The target is an NlpC/P60 domain-containing protein from Mycobacterium, possibly just one domain of it: MTGSIVEQARADAAVTPATPMAQREAIRRRVARLRAQQAHVLSARLRARRHRAALRALWYRMSRYGNRATGARAGIAVRAALSRLGCPYVWGATGPGQFDCSGLVQWAYAQAGIQLERTTYQQIRDGIAVPRSQVRPGDLVFPHPGHVQLAIGNNLVVEAPYSGASVRVSRLGSDVQIRRPL

The starting design is a 64-residue minibinder: MKILTFEEMFKELREYPKEQGKMTDEIKEAFAKLAYNRKHAGDNPEAIKKVSKNFYNVMKKLKQ

Folding the sequences together gives this model.
């Protein structure tokens, strides 16, 4: 009884191929999988790095517009608001990490020592009215009832737009009311 | 808890009493924010529920 079930089971339990060609193929497949995984990780890291660099470059360009704003206080408010890019919109929030629309501009101007009122209906009555053609960085922009944005120059605004979104840069609308806080 | 459609939201606006001048600014803000946030909630049921809850809590506070 030499051809035993035990010998058959040991042969069947052999997991790895014994031939040199099969071993080389298994190694090639493993190297390919590891290289693909490494490429995926590197691609994700490069995308993240580019995104951060793009945000820093945008922040730098927008903060230069704040430095060219009339009045040092408007420049401080613009830079403060831009520092909050990516913060979530939360109805009723006034910062420093979550904002609604009027809370963002209120918080931004508080960094400049200027106290704005809490609501957009109050904010739209303060300061001086400014025609759209004379908008400057730091002006409050009201594109529709209940919403306020902060002008940052180059026909751009920064805003906390609505639930589910984050503080972002958007285009200055064509049909807006504008107030310059004093 | 009530989840508002656009029609129900407009009905709440139409029926709100206009008796308090200063309180109307905060109430106007609440209704304007409701309209804008509800529009952007689309058909997402969690977003709609959150917007409705926020509006309800704000209006409850303003009626005190």
């Amino acid at each position: 009884m030499t051809g035993s079930i035990v010998e058959q089971a040991r042969a069947d339990a052999a997991v790895t191929p014994a031939t040199p060609m099969a071993q080389r193929e298994a190694i090639r497949r493993r190297v390919a999988r590891l290289r693909a995984q490494q490429a995926h990780v590197l691609s994700a890291r490069l995308r993240a790095r580019r995104h951060r660099a793009a945000l820093r470059a945008l922040w730098y360009r927008m903060s230069r517009y704040g430095n060219r704003a009339t009045g040092a206080r408007a420049g401080i408010a613009v830079r403060a608001a831009l520092s909050r890019l990516g913060c979530p919109y939360v109805w009723g929030a006034t910062g420093p990490g979550q904002f609604d629309c009027s809370g963002l501009v209120q918080w931004a101007y508080a960094q400049a020592g200027i106290q704005l009122e809490r609501t957009t209906y109050q904010q739209i009555r303060d300061g001086i009215a400014v025609p759209r053609s004379q908008v400057r960085p730091g002006d409050l922009v009201f594109p529709h009832p209940g919403h306020v944005q902060l002008a940052i120059g180059n026909n751009l605004v920064v805003e906390a737009p609505y639930s589910g979104a984050s503080v972002r840069v958007s285009r200055l609308g064509s049909d807006v009311q504008i107030r310059r806080p004093l | 808890m009530k989840i508002l459609t656009f029609e129900e939201m407009f009905k709440e606006l139409r029926e709100y009493p206009k008796e308090q001048g200063k309180m109307t600014d905060e109430i106007k803000e609440a209704f304007a924010k409701l309209a804008y946030n509800r529009k952007h909630a689309g058909d997402n049921p969690e977003a709609i529920k959150k917007v409705s809850k926020n509006f309800y809590n704000v209006m409850k506070k303003l009626k005190q």

The site combines target loops, which carry W91, D100, T119, H144, P145, H147, Y162 and S163, with helical residues such as T120, Y121 and R125. The binder lays its second helix across this surface, from D25 to H40, while N54 and F55 of its third helix rest against the target's W91. All structures and outcomes here are computed rather than measured, so real binding may differ.

## Trial 1: position 29

Mutating E to A at position 29 is predicted to be strongly deleterious. The glutamate lies against target T119 and T120 and hydrogen-bonds to the latter's backbone and side chain. Alanine cannot make these bonds, which may be why the variant has no reliable placement on the target.

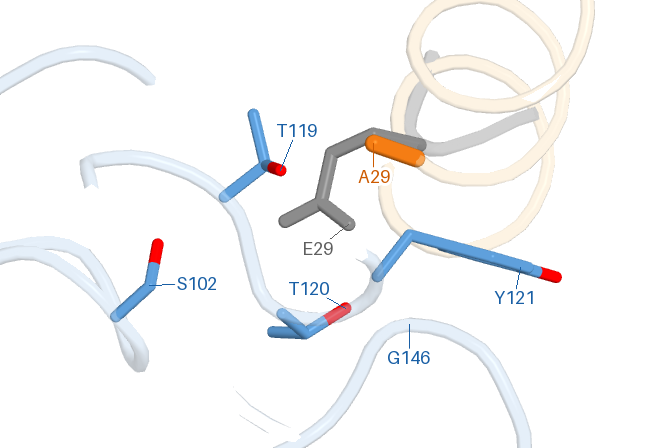
E (gray) to A (orange) at position 29, overlaid on the earlier pose, with target residues including T119 and T120 in blue. Here and below, any dashes link polar atoms that lie close in one sampled model; the text follows the consensus of the predictions, so the two can differ.

## Trial 2: position 30

A to L at position 30 is predicted to be neutral. Both side chains only graze target W91. Binder L34 gains contact with that ring, to no evident advantage, and the starting design remains the running best.

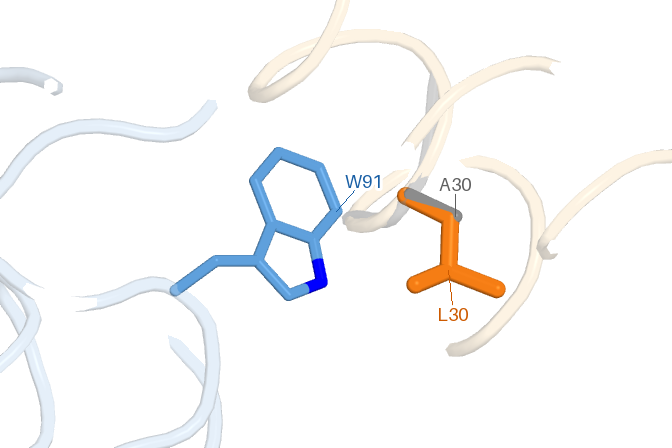
A to L at position 30, with target W91.

## Trial 3: positions 33 and 36

Together, K to L at position 33 and Y to I at position 36 are predicted to impair binding severely. The lysine touches target W91 and forms a salt bridge with D100, while the tyrosine meets target H144, H147 and Y162. With the charge and the ring gone, no convincing complex emerges, and either loss could be responsible.

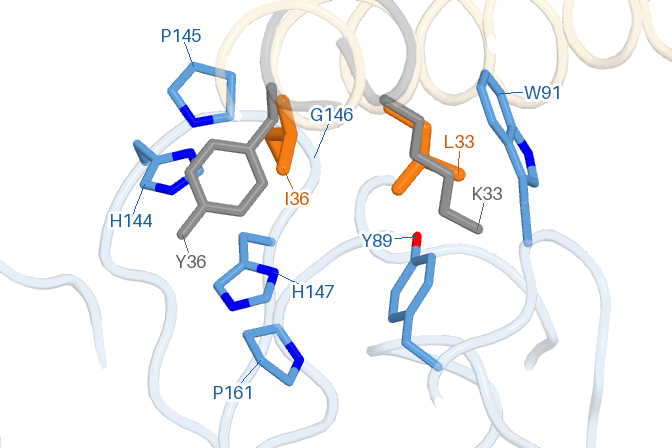
K to L at position 33 and Y to I at position 36, overlaid on the earlier pose, with target W91, H144 and H147.

## Trial 4: position 37

N to L at position 37 leaves predicted binding about the same. Asparagine touches target Y162 and hydrogen-bonds to S163, whereas leucine nestles among target Y89, W91, Y162 and S163. Binder L34 also reaches target W91, and binder D25 leaves target Y121. The added packing may simply offset the losses, and the mutation is not kept.

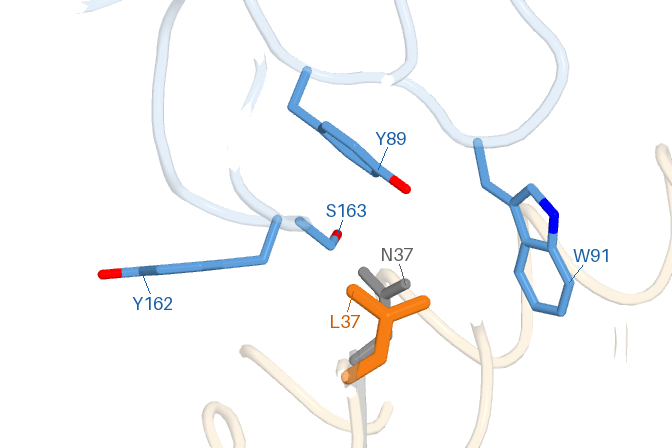
N to L at position 37, with target Y89, W91, Y162 and S163.

## Trial 5: position 40

Changing H to Y at position 40 is predicted to be neutral. Either ring leans on target Y162, so one aromatic contact seems to substitute for another. Binder L34 again picks up target W91, but the running best is unchanged.

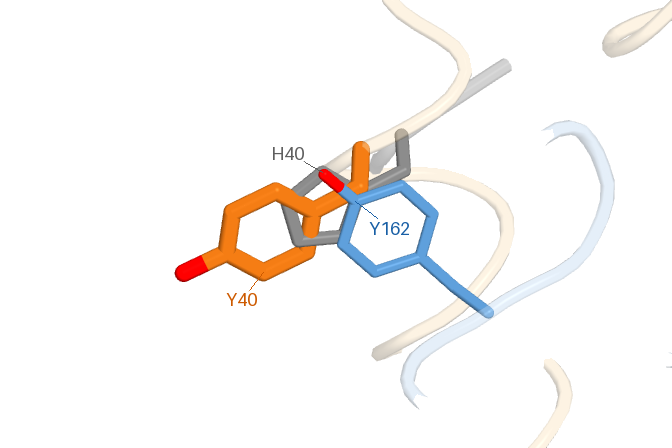
H to Y at position 40, with target Y162.

## Trial 6: position 29

E to D at position 29 is predicted to improve binding. Aspartate keeps the contact with target T119 and the hydrogen bonds to T120, though it no longer packs against T120. Binder K33 gains a hydrogen bond to target S102, and binder L34 meets target W91. The shorter acid may seat the helix more snugly. This design becomes the running best.

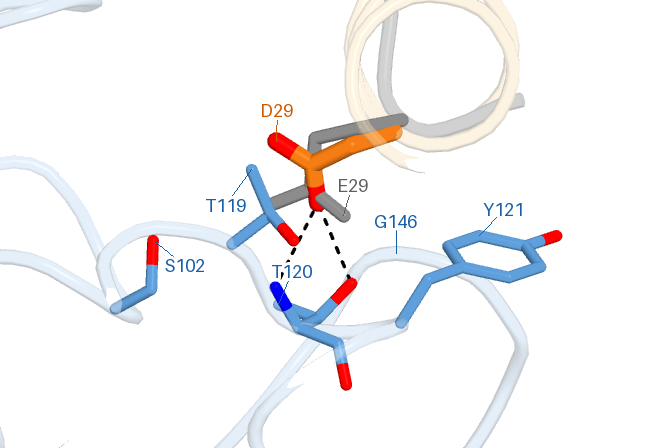
E to D at position 29, with target S102, T119 and T120.

## Trial 7: positions 32 and 34

Combining A to S at position 32 with L to M at position 34 is predicted to be strongly deleterious. Serine retains alanine's contact with target P145 and adds a hydrogen bond to target Y121. Methionine, like leucine, touches target W91. These contacts do not explain the decline, but they show that an extra hydrogen bond guarantees nothing.

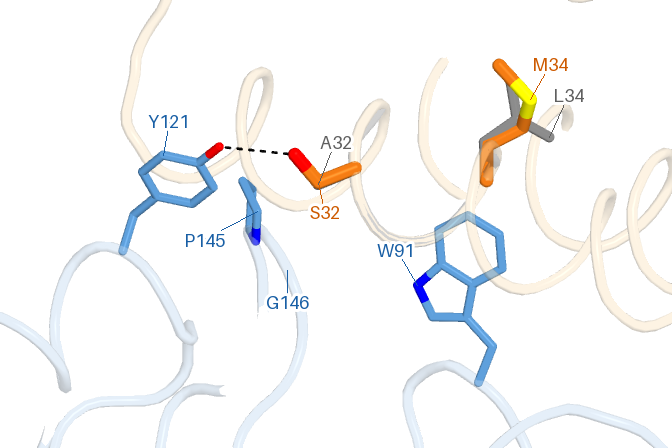
A to S at position 32 and L to M at position 34, with target W91, Y121 and P145.

## Trial 8: position 40

H to K at position 40 is predicted to impair binding. Lysine still reaches target Y162, but binder L34 loses target W91, and binder K33 is no longer near the like-charged target R118. A flexible, charged chain may be a poorer partner for the target's tyrosine than a flat ring.

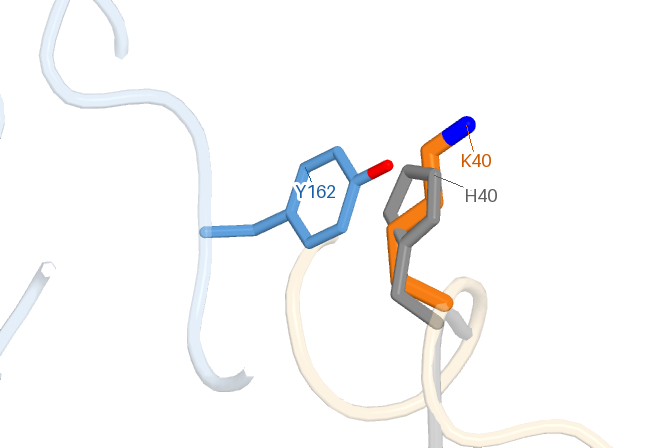
H to K at position 40, with target Y162.

## Trial 9: position 29

D to Q at position 29 is predicted to impair binding greatly. Aspartate hydrogen-bonds to target T120, whereas the glutamine variant cannot be placed with confidence. Glutamine is about the size of the tolerated glutamate, so the missing negative charge is a likelier cause than length.

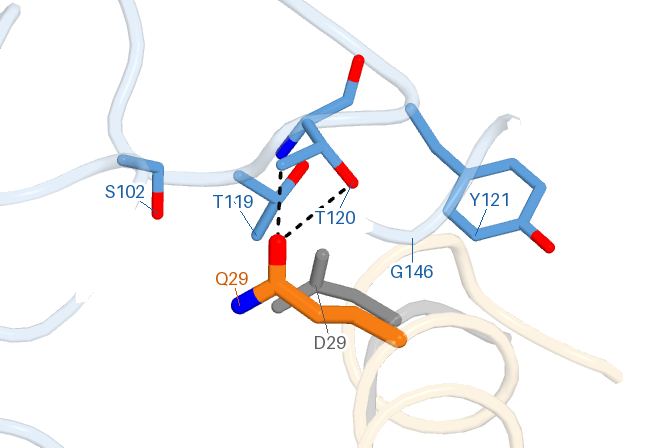
D to Q at position 29, with target T119, T120 and Y121.

## Trial 10: position 33

K to Q at position 33 is predicted to be highly deleterious. In the running best, lysine lies against target W91 and hydrogen-bonds to S102. Glutamine would remove any repulsion from target R118, yet the binding mode becomes uncertain. Lysine's reach and positive charge probably matter, given the acidic target D100 nearby.

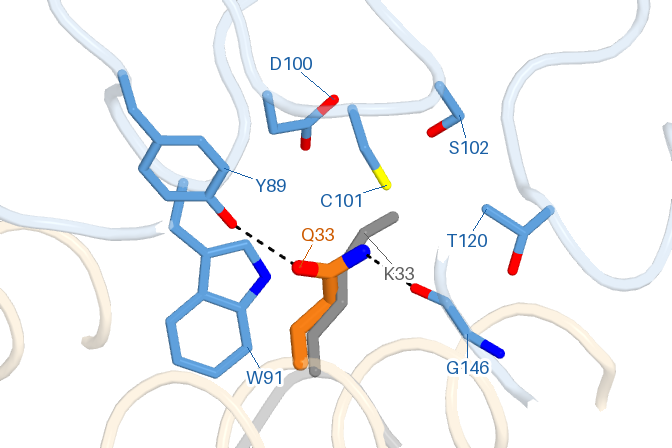
K to Q at position 33, with target W91, D100 and S102.

## Trial 11: position 29

Mutating D to R at position 29 is predicted to impair binding sharply. The small acid bonded to target T120 gives way to a long, positive side chain, and no dependable complex is found. This fits a preference for a carboxylate that accepts hydrogen bonds.

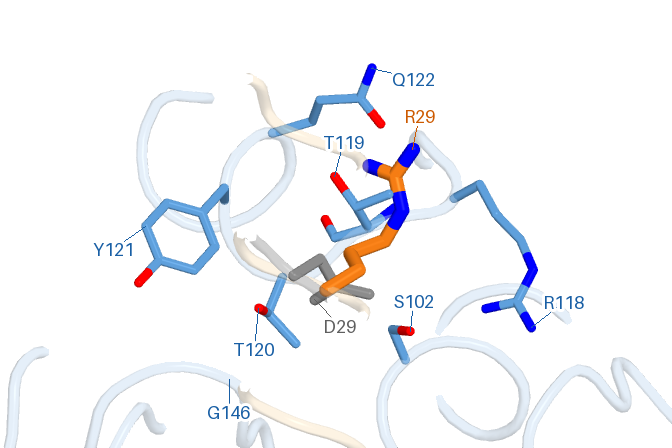
D to R at position 29, overlaid on the earlier pose, with target R118, T119 and T120.

## Trial 12: positions 33 and 36

K to D at position 33, paired with Y to K at position 36, is predicted to be severely deleterious. The first mutation reverses the charge beside target W91 and S102, and the second removes the ring that meets target H144 and Y162. The variant's placement is unresolved, and the two effects cannot be separated.

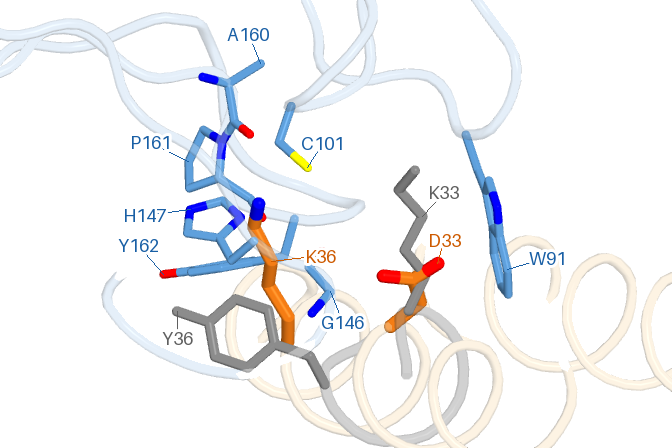
K to D at position 33 and Y to K at position 36, overlaid on the earlier pose, with target W91, H147 and Y162.

## Trial 13: positions 40 and 54

H to Y at position 40 and N to D at position 54 are together predicted to improve binding greatly. Position 40 stays against target Y162 and position 54 against target W91, while binder K33 adds contact with target G146. Such small shifts hardly explain the gain. Tyrosine alone is neutral in trial 5, but that design lacks D29, and D54 is not tested alone, so the credit goes to the pair. Both join D29 in the running best.

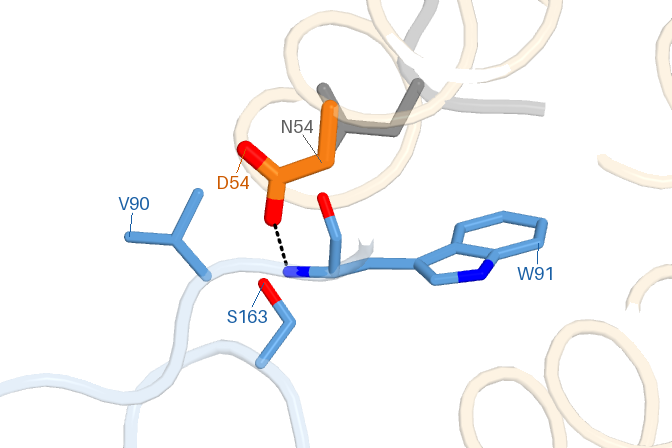
N to D at position 54, with target V90, W91 and S163.

## Trial 14: positions 28 and 33

K to R at position 28 with K to S at position 33 is predicted to be strongly deleterious. Binder K28 rests on target Y121, while binder K33 touches target W91 and G146, pairs with D100 and hydrogen-bonds to S102. The variant lacks a credible bound arrangement. Trial 10 makes the loss of K33 the likelier cause, though arginine may contribute.

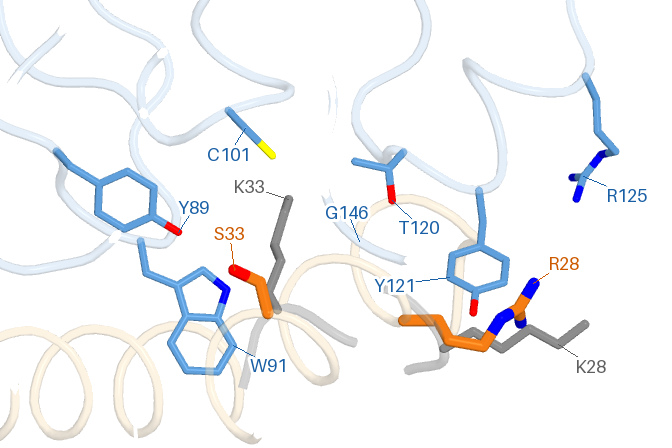
K to R at position 28 and K to S at position 33, overlaid on the earlier pose, with target W91, Y121 and R125.

## Trial 15: position 17

P to A at position 17 is predicted to be beneficial. Neither residue, here in the binder's first helix, makes lasting contact with the target, so the interface offers no explanation. Proline lacks the backbone hydrogen used in helical bonding, and alanine may steady the fold. The mutation is carried into the running best.

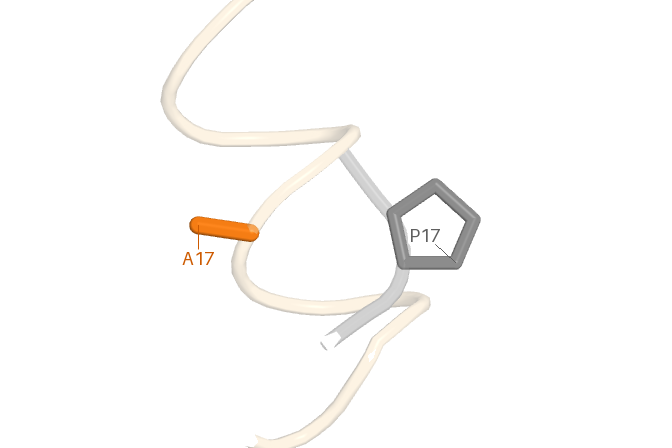
P to A at position 17, with the old binder overlaid on the new pose and no target residue close enough to draw.

## Trial 16: positions 30 and 54

A to M at position 30 plus D to Q at position 54 is predicted to impair binding severely. Alanine only brushes target W91, whereas aspartate now both lies against it and hydrogen-bonds to its backbone. The variant cannot be positioned reliably. Since position 30 tolerates leucine in trial 2, suspicion falls on the lost aspartate, although neither mutation is isolated.

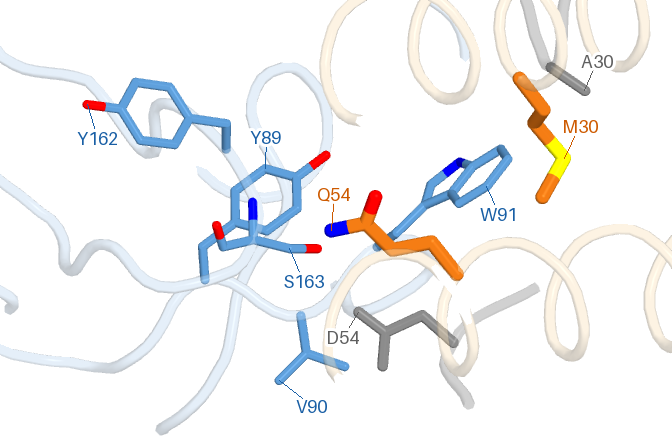
A to M at position 30 and D to Q at position 54, overlaid on the earlier pose, with target Y89, V90 and W91.

## Trial 17: positions 54 and 55

D to N at position 54 and F to E at position 55 are jointly predicted to be highly deleterious. Both outgoing residues press against target W91, with aspartate also bonding to its backbone, and no well-defined complex remains. Asparagine is tolerated in the starting design, so putting a charge in place of the hydrophobic ring may be the larger problem.

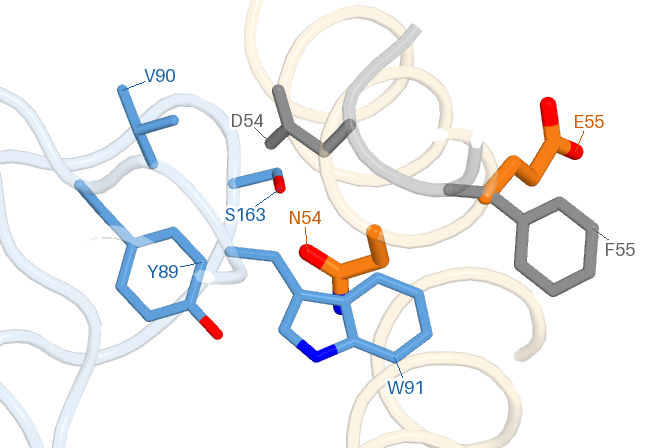
D to N at position 54 and F to E at position 55, overlaid on the earlier pose, with target V90, W91 and S163.

## What the target wants

The best design overall comes from trial 15 and is predicted to bind far better than the start. It carries P to A at position 17, E to D at position 29, H to Y at position 40 and N to D at position 54.

Its sequence is: MKILTFEEMFKELREYAKEQGKMTDEIKDAFAKLAYNRKYAGDNPEAIKKVSKDFYNVMKKLKQ

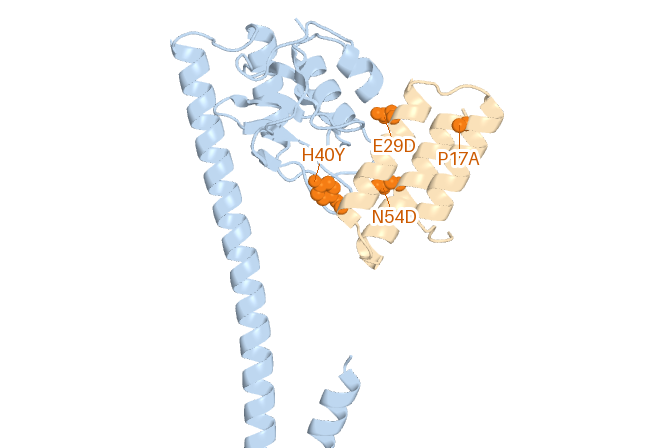
The final complex, with the target pale blue, the binder pale orange and side chains that differ from the start as orange spheres.

The predictions favor two charged anchors on the binder's second helix: an acid at position 29, preferably aspartate, to bond with target T120, and lysine at position 33 to reach target D100 and S102. Further along, they favor a ring at position 40 against target Y162, with the best results when Y40 accompanies D54. Binder Y36 also meets that target tyrosine, while binder L34, V51, D54, F55 and V58 gather around target W91 in a mostly hydrophobic cluster, although their individual contributions are untested. Away from the interface, alanine is preferred to proline at position 17.

Leucine at binder position 30 or 37 brings no predicted gain. The predictions argue against a neutral or positive residue at position 29, replacing K33, lysine at position 40, and serine at 32 combined with methionine at 34. On the weaker evidence of paired mutations, they also discourage giving up the binder's Y36, D54 or F55.